# Designing a minibinder against a FeoA family protein

The target is a FeoA family protein from Thermodesulfobacteriota, a family associated with bacterial ferrous iron uptake. The sequence used may be one domain of it.

Target sequence: MTTNINLSNVCVGRSYCILGYELETSEYAQKLRKMGFVEGTPIELAPIKISDPMIFQIRGSRVALRKIEAKQIKVGEL

Starting binder, 67 residues: GNKIEKKYLEYEGVKFIIEYDEDEENLKVKFEYNGNELSIYVIGDKDYEKIAKHLIRNLKEIVKLIQ

A model of the two together, with the target as the first chain:
Amino acid sequence: MTTNINLSNVCVGRSYCILGYELETSEYAQKLRKMGFVEGTPIELAPIKISDPMIFQIRGSRVALRKIEAKQIKVGEL
Amino acid sequence: GNKIEKKYLEYEGVKFIIEYDEDEENLKVKFEYNGNELSIYVIGDKDYEKIAKHLIRNLKEIVKLIQ
Repeated sequence: MTTNINLSNVCVGRSYCILGYELETSEYAQKLRKMGFVEGTPIELAPIKISDPMIFQIRGSRVALRKIEAKQIKVGEL
Repeated sequence: GNKIEKKYLEYEGVKFIIEYDEDEENLKVKFEYNGNELSIYVIGDKDYEKIAKHLIRNLKEIVKLIQ
């Protein structure tokens, strides 16, 4: 099943893109958009041995998200 | 307005700059290694010392992202 995937469930070695947020008007979604986390942006899990926070690679930057935060971000596999 | 708070830490020869922006409620941990800069943004957490300590403790793993 490729639907209903969020950032907390992604795997190393696969590419994903941001599809949206659980609450589009939330302060959380606003913060992410300011950092460049917009729909269609490619994102991948960093290949390192740190499980929480999760470290993602996006737009040439690295972003640490706690798993509970990552759950709010919908993604699709590329 | 609020200002960006900066704290400077050094661990095992690596200098860390921890920036907290009170207006945006964003935390950024920055360090340089071998002439390259790595920035890690932390979203939704105001306890930047706890997060910075965790990242610094895992420095050997994090520097693999630069090389």

The target's site comprises a helical face (Y28, K31, L32, M35), a strand (S61 to L65) followed by R66 and E69, and a loop (A46 to P53). The binder pairs its fourth strand with the target strand and lays its helix along the loop.

All structures here, and every verdict that a mutation strengthens, weakens or preserves binding, come from computation rather than measurement. Each trial mutates the incumbent, the best design so far.

## The loop after the pairing strand

Trial 1. G44T, placed in the starting design, shifts predicted binding very favorably. Glycine in this binder loop makes no steady contact, whereas threonine hydrogen-bonds to target R66 and E69, and through its backbone to K31. Its hydroxyl can both donate and accept hydrogen bonds, which plausibly suits these oppositely charged partners. T44 is carried forward.

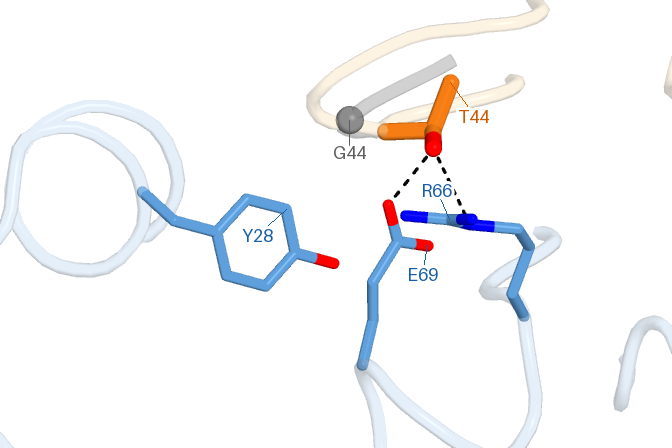
G44T with target Y28, R66 and E69, showing the old residue in gray, the new in orange and the target's in blue. The close-ups each come from a single predicted structure, whose polar contacts are dashed; a bond that most other predictions lack is treated as absent in the text.

## The helix and neighboring strands

Trial 2. For predicted binding, N58Q with I62L is highly detrimental. Both are on the binder helix: Q58 lies against target I50 as asparagine does, and position 62 exchanges a faint touch on I50 and I55 for one on I48. Binder T44 loses its hydrogen bond to target R66, but neither mutation can be singled out.

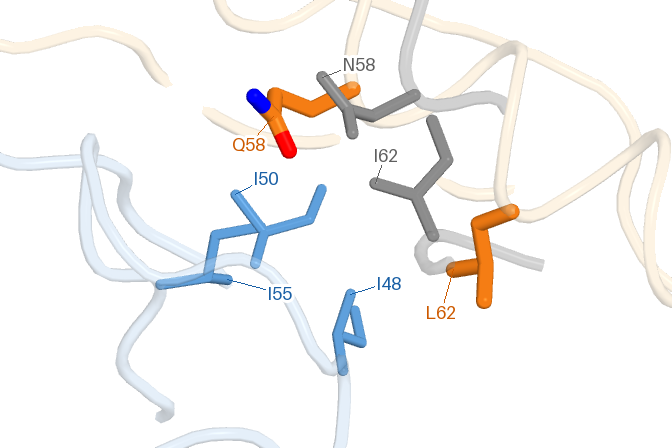
N58Q and I62L with target I48, I50 and I55.

Trial 3. Under N26Q with L55Q, the modelled interaction is strongly disfavored. In the incumbent, binder N26 on the third strand rests on target M35, and helix residue L55 on target P53 and I55. The variant cannot be placed reliably. A polar amide may suit leucine's nonpolar surroundings poorly, though N26Q could contribute.

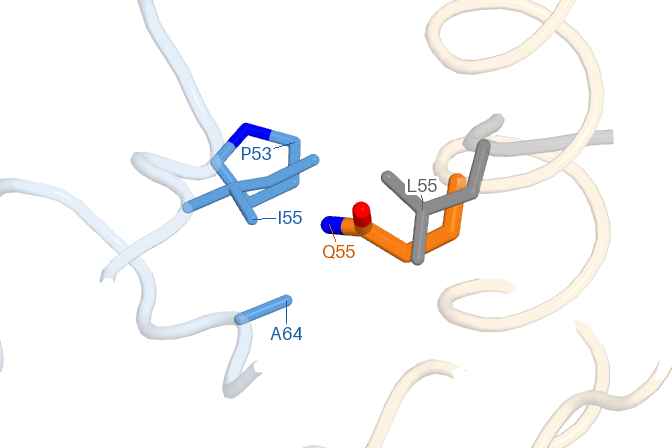
L55Q, overlaid on the incumbent's pose, with target P53, I55 and A64.

Trial 4. Carrying I40L and I51W, the binder is expected to attach much less firmly. Strand residue 40 keeps target R62 and adds I55, while helix residue 51 still meets P53 and R66. However, binder I43 loses backbone hydrogen bonds to target Y28 and A64. The bulky tryptophan may push the partners apart, but its effect is not isolated.

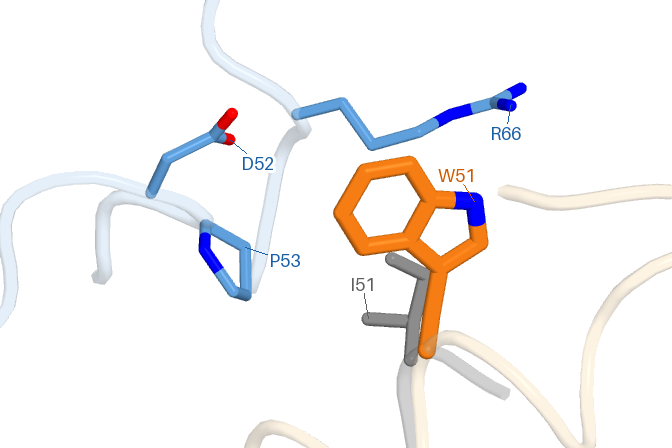
I51W with target D52, P53 and R66.

## The target's helical face

Trial 5. Once I43V is introduced, the design becomes a weaker binder in the model. Isoleucine in this binder loop nestles among target K31, L32, M35, F37 and V63. Valine keeps the backbone hydrogen bonds and gains side-chain contact with Y28 and L65, but no longer reaches F37. Being one carbon smaller, it probably fills this largely nonpolar hollow less well.

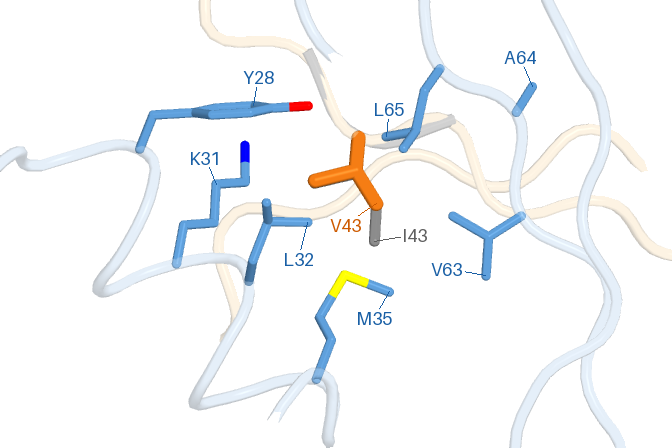
I43V with target Y28, K31, L32, M35, V63, A64 and L65.

## Around target I50, P53 and R66

Trial 6. I51V and I62L, placed in the incumbent, shift predicted binding favorably. V51 retains isoleucine's contacts with target P53 and R66, L62 settles against I50 where isoleucine only grazes it, and binder L55 gains target A64. The helix may sit more snugly, though the credit cannot be divided. Both mutations are carried forward.

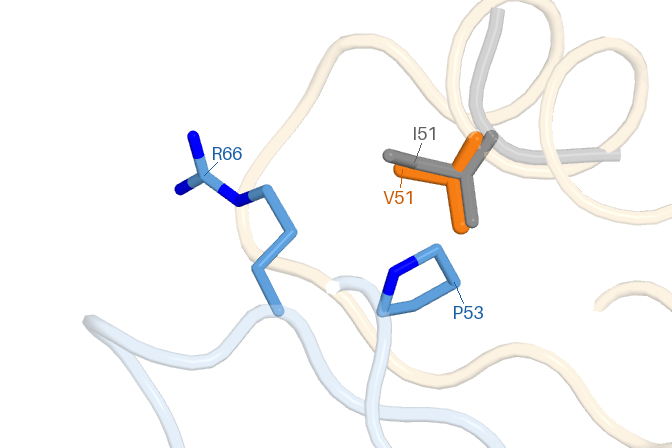
I51V with target P53 and R66.

Trial 7. For computed binding, L55R is severely detrimental. The binder's leucine covers target P53, I55 and A64, and with arginine no dependable pose emerges. Burying a long, charged side chain on that nonpolar patch is likely costly, consistent with the glutamine variant in trial 3.

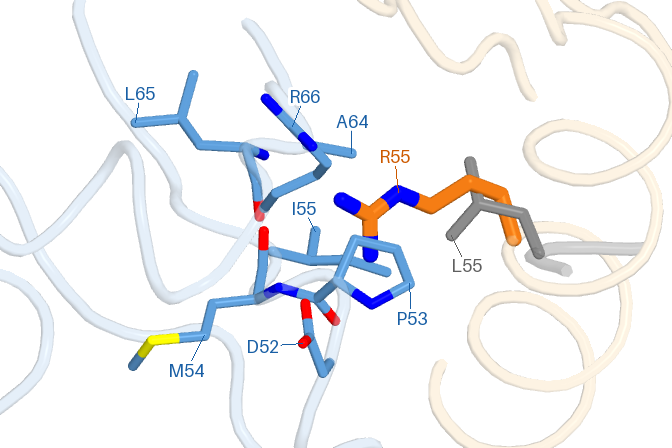
L55R, overlaid on the incumbent's pose, with target D52 to I55 and A64 to R66.

Trial 8. Under K46G, the predicted interaction is favored. Lysine in this binder loop has no lasting target contact, and glycine only brushes R66 and E69. Elsewhere, binder E25 gains a salt bridge with target K34. Removing a positive charge near R66, or letting the loop bend differently, could explain the gain. G46 is carried forward.

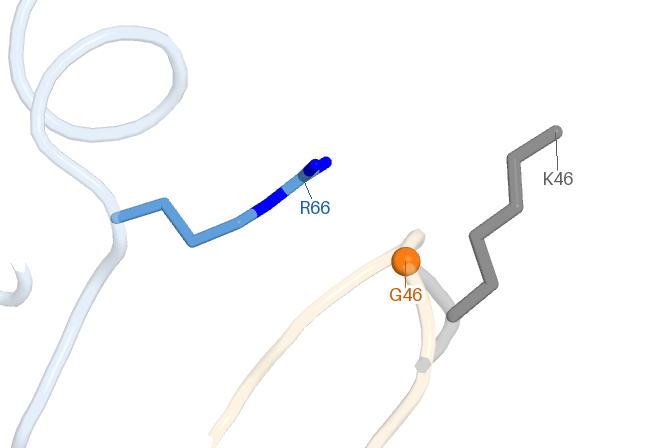
K46G with target R66.

Trial 9. Carrying K50E and N58Q, the binder is predicted to attach less firmly. Its helix position 50 makes no steady contact with either charge. Q58 stays on target I50 and adds a hydrogen bond to the D52 backbone, but binder D23 and E25 lose target K34, and L38 loses R62. The new bond may come at the expense of fit elsewhere.

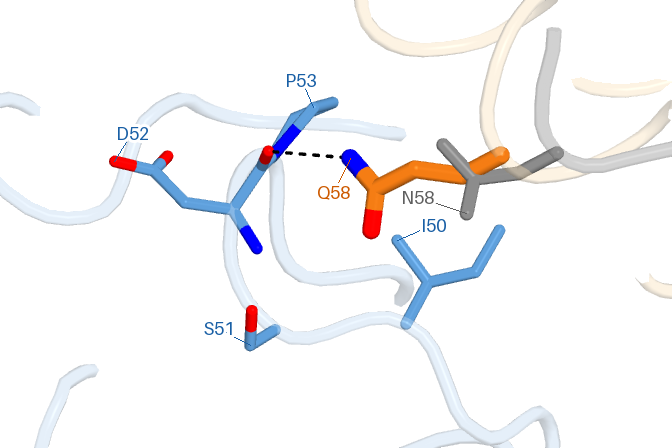
N58Q with target I50, S51, D52 and P53.

## The rim of the interface

Trial 10. Once E24L and K64R are introduced, the modelled binder is neither noticeably tighter nor weaker. Loop position 24 skims target K34, and as leucine also M35, while helix position 64 skims I48 with either side chain. Such glancing contacts probably contribute little, and the incumbent stays.

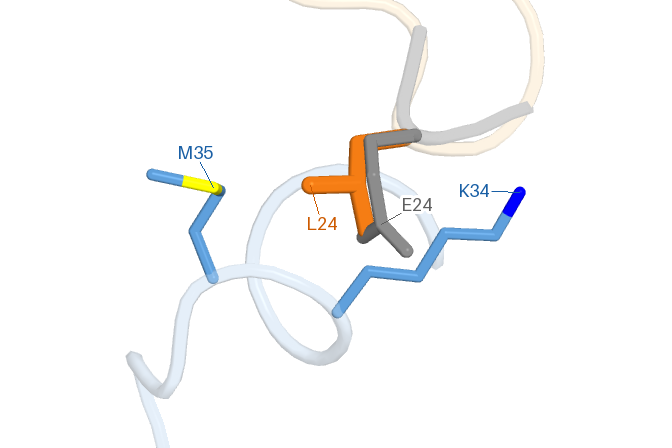
E24L with target K34 and M35.

Trial 11. S39D leaves predicted binding about where it was. Serine and aspartate at this binder strand position both make only marginal contact with target R62. The added negative charge forms no salt bridge, and the mutation is not kept.

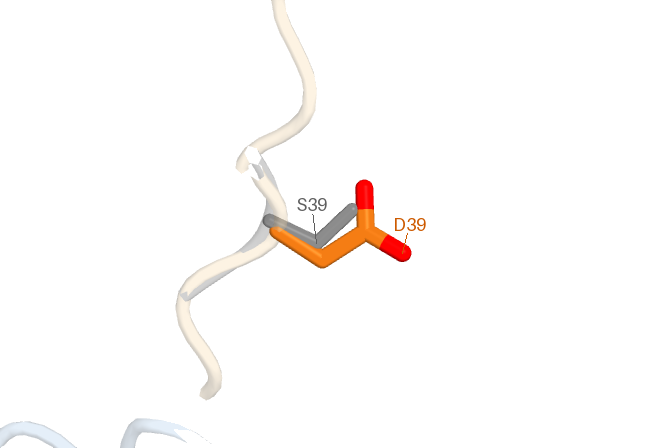
S39D, with no target residue near enough to be drawn.

Trial 12. For expected binding, D45A is essentially neutral. Alanine in the binder loop gives up aspartate's salt bridge with target K31, but preserves the contact with Y28 and the backbone hydrogen bond to E69. The salt bridge therefore appears dispensable, although the incumbent retains D45.

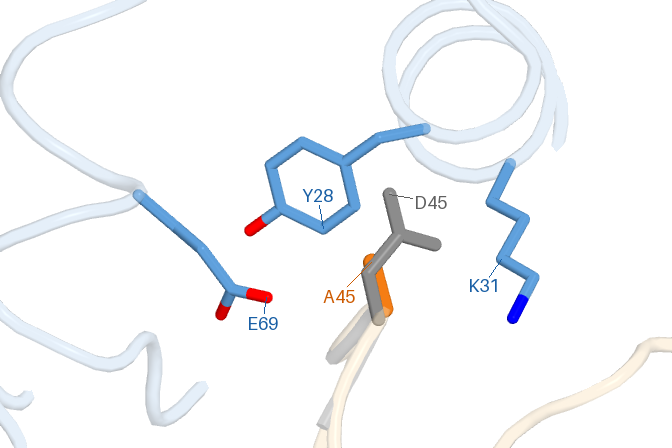
D45A with target Y28, K31 and E69.

## The paired strand and the helix beside it

Trial 13. Under Y41S with E61A, the computed interaction is heavily disfavored. Serine preserves the binder strand's backbone pairing with target R62 and A64, but loses tyrosine's packing against M35, S61 and V63. On the helix, A61 keeps target I50 but loses K49, including a hydrogen bond to its backbone. The pose shifts, and either loss could be responsible.

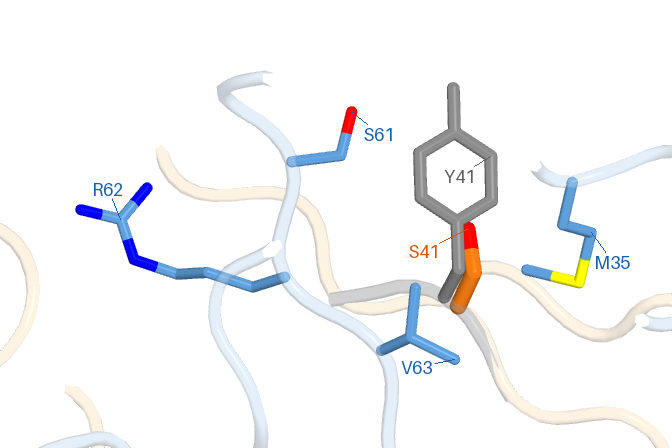
Y41S with target M35, S61, R62 and V63.

Trial 14. Carrying N58Q alone, the binder is expected to attach less firmly. As in trial 9, glutamine keeps target I50 and reaches the D52 backbone, while binder D23, E25 and L38 lose the same contacts. This mutation thus suffices for a decline without K50E, perhaps because the longer side chain nudges the binder out of position.

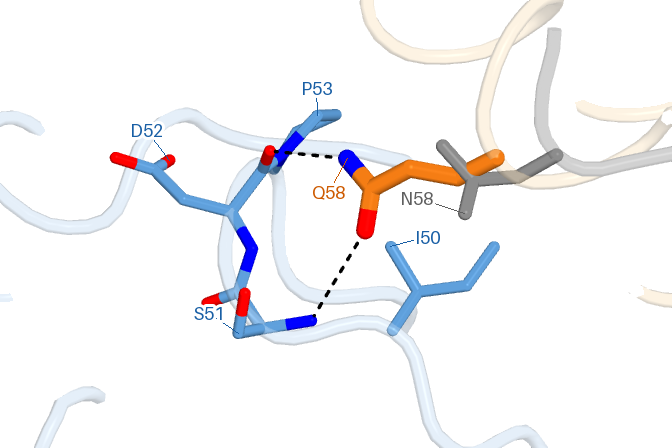
N58Q with target I50, S51, D52 and P53.

Trial 15. Once Y41A and N58Q are introduced, the design becomes a far weaker binder by prediction. No trustworthy pose is found. Alanine lacks the ring that covers target M35, S61 and V63, and since N58Q alone does less harm, losing that ring probably adds to the damage.

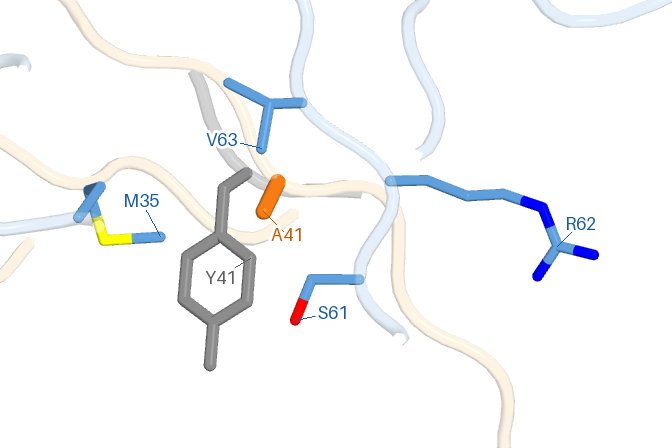
Y41A, overlaid on the incumbent's pose, with target M35, S61, R62 and V63.

Trial 16. V51D, placed in the incumbent, shifts predicted binding very unfavorably. Valine on the binder helix sits against target P53 and R66, while aspartate holds neither. Despite arginine's positive charge, this spot seems to call for nonpolar packing against the proline ring and the arginine's carbon chain.

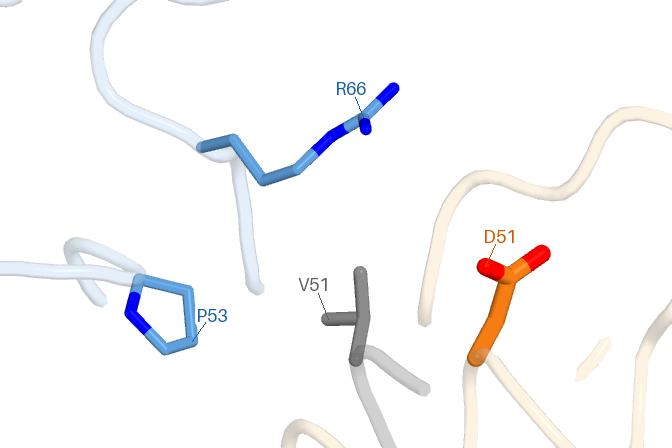
V51D with target P53 and R66.

## The resulting design

The best design is the one from trial 8, carrying G44T, K46G, I51V and I62L. It is predicted to bind far better than the start, and its modelled interface is confident.

Final binder: GNKIEKKYLEYEGVKFIIEYDEDEENLKVKFEYNGNELSIYVITDGDYEKVAKHLIRNLKELVKLIQ

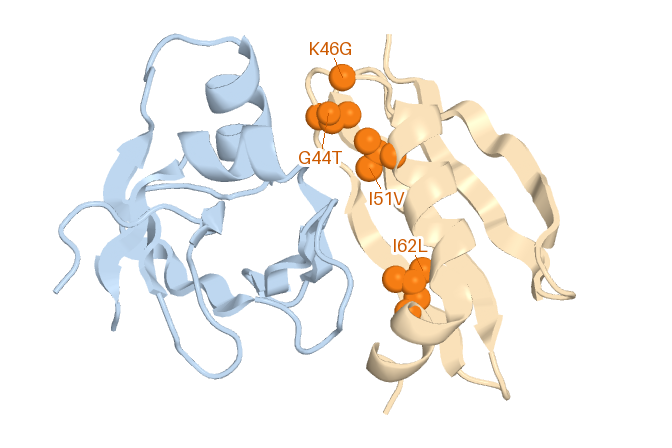
The final complex, with the target in pale blue, the binder in pale orange and side chains that differ from the start as orange spheres.

## What the target wants from a binder

The predictions favor a strand paired with the backbone of target R62 and A64, with a large ring at binder Y41 over target M35 and V63, and isoleucine at 43 against L32 and M35. In the adjoining binder loop, they favor threonine at 44 to hydrogen-bond with target R66 and E69, and glycine over lysine at 46.

On the binder helix, they favor compact nonpolar side chains: V51 against target P53 and R66, L55 against P53, I55 and A64, and L62 against I50, though V51 and L62 gain only as a tested pair. Asparagine is preferred to glutamine at 58.

The changes to avoid are aspartate at binder 51, arginine at 55 and a smaller side chain at 43. Shrinking Y41, putting tryptophan at 51 and putting glutamine at 55 also look unfavorable, though each is tried only alongside another mutation. Binder positions 24, 39, 45 and 64 tolerate the substitutions tried, with no predicted gain.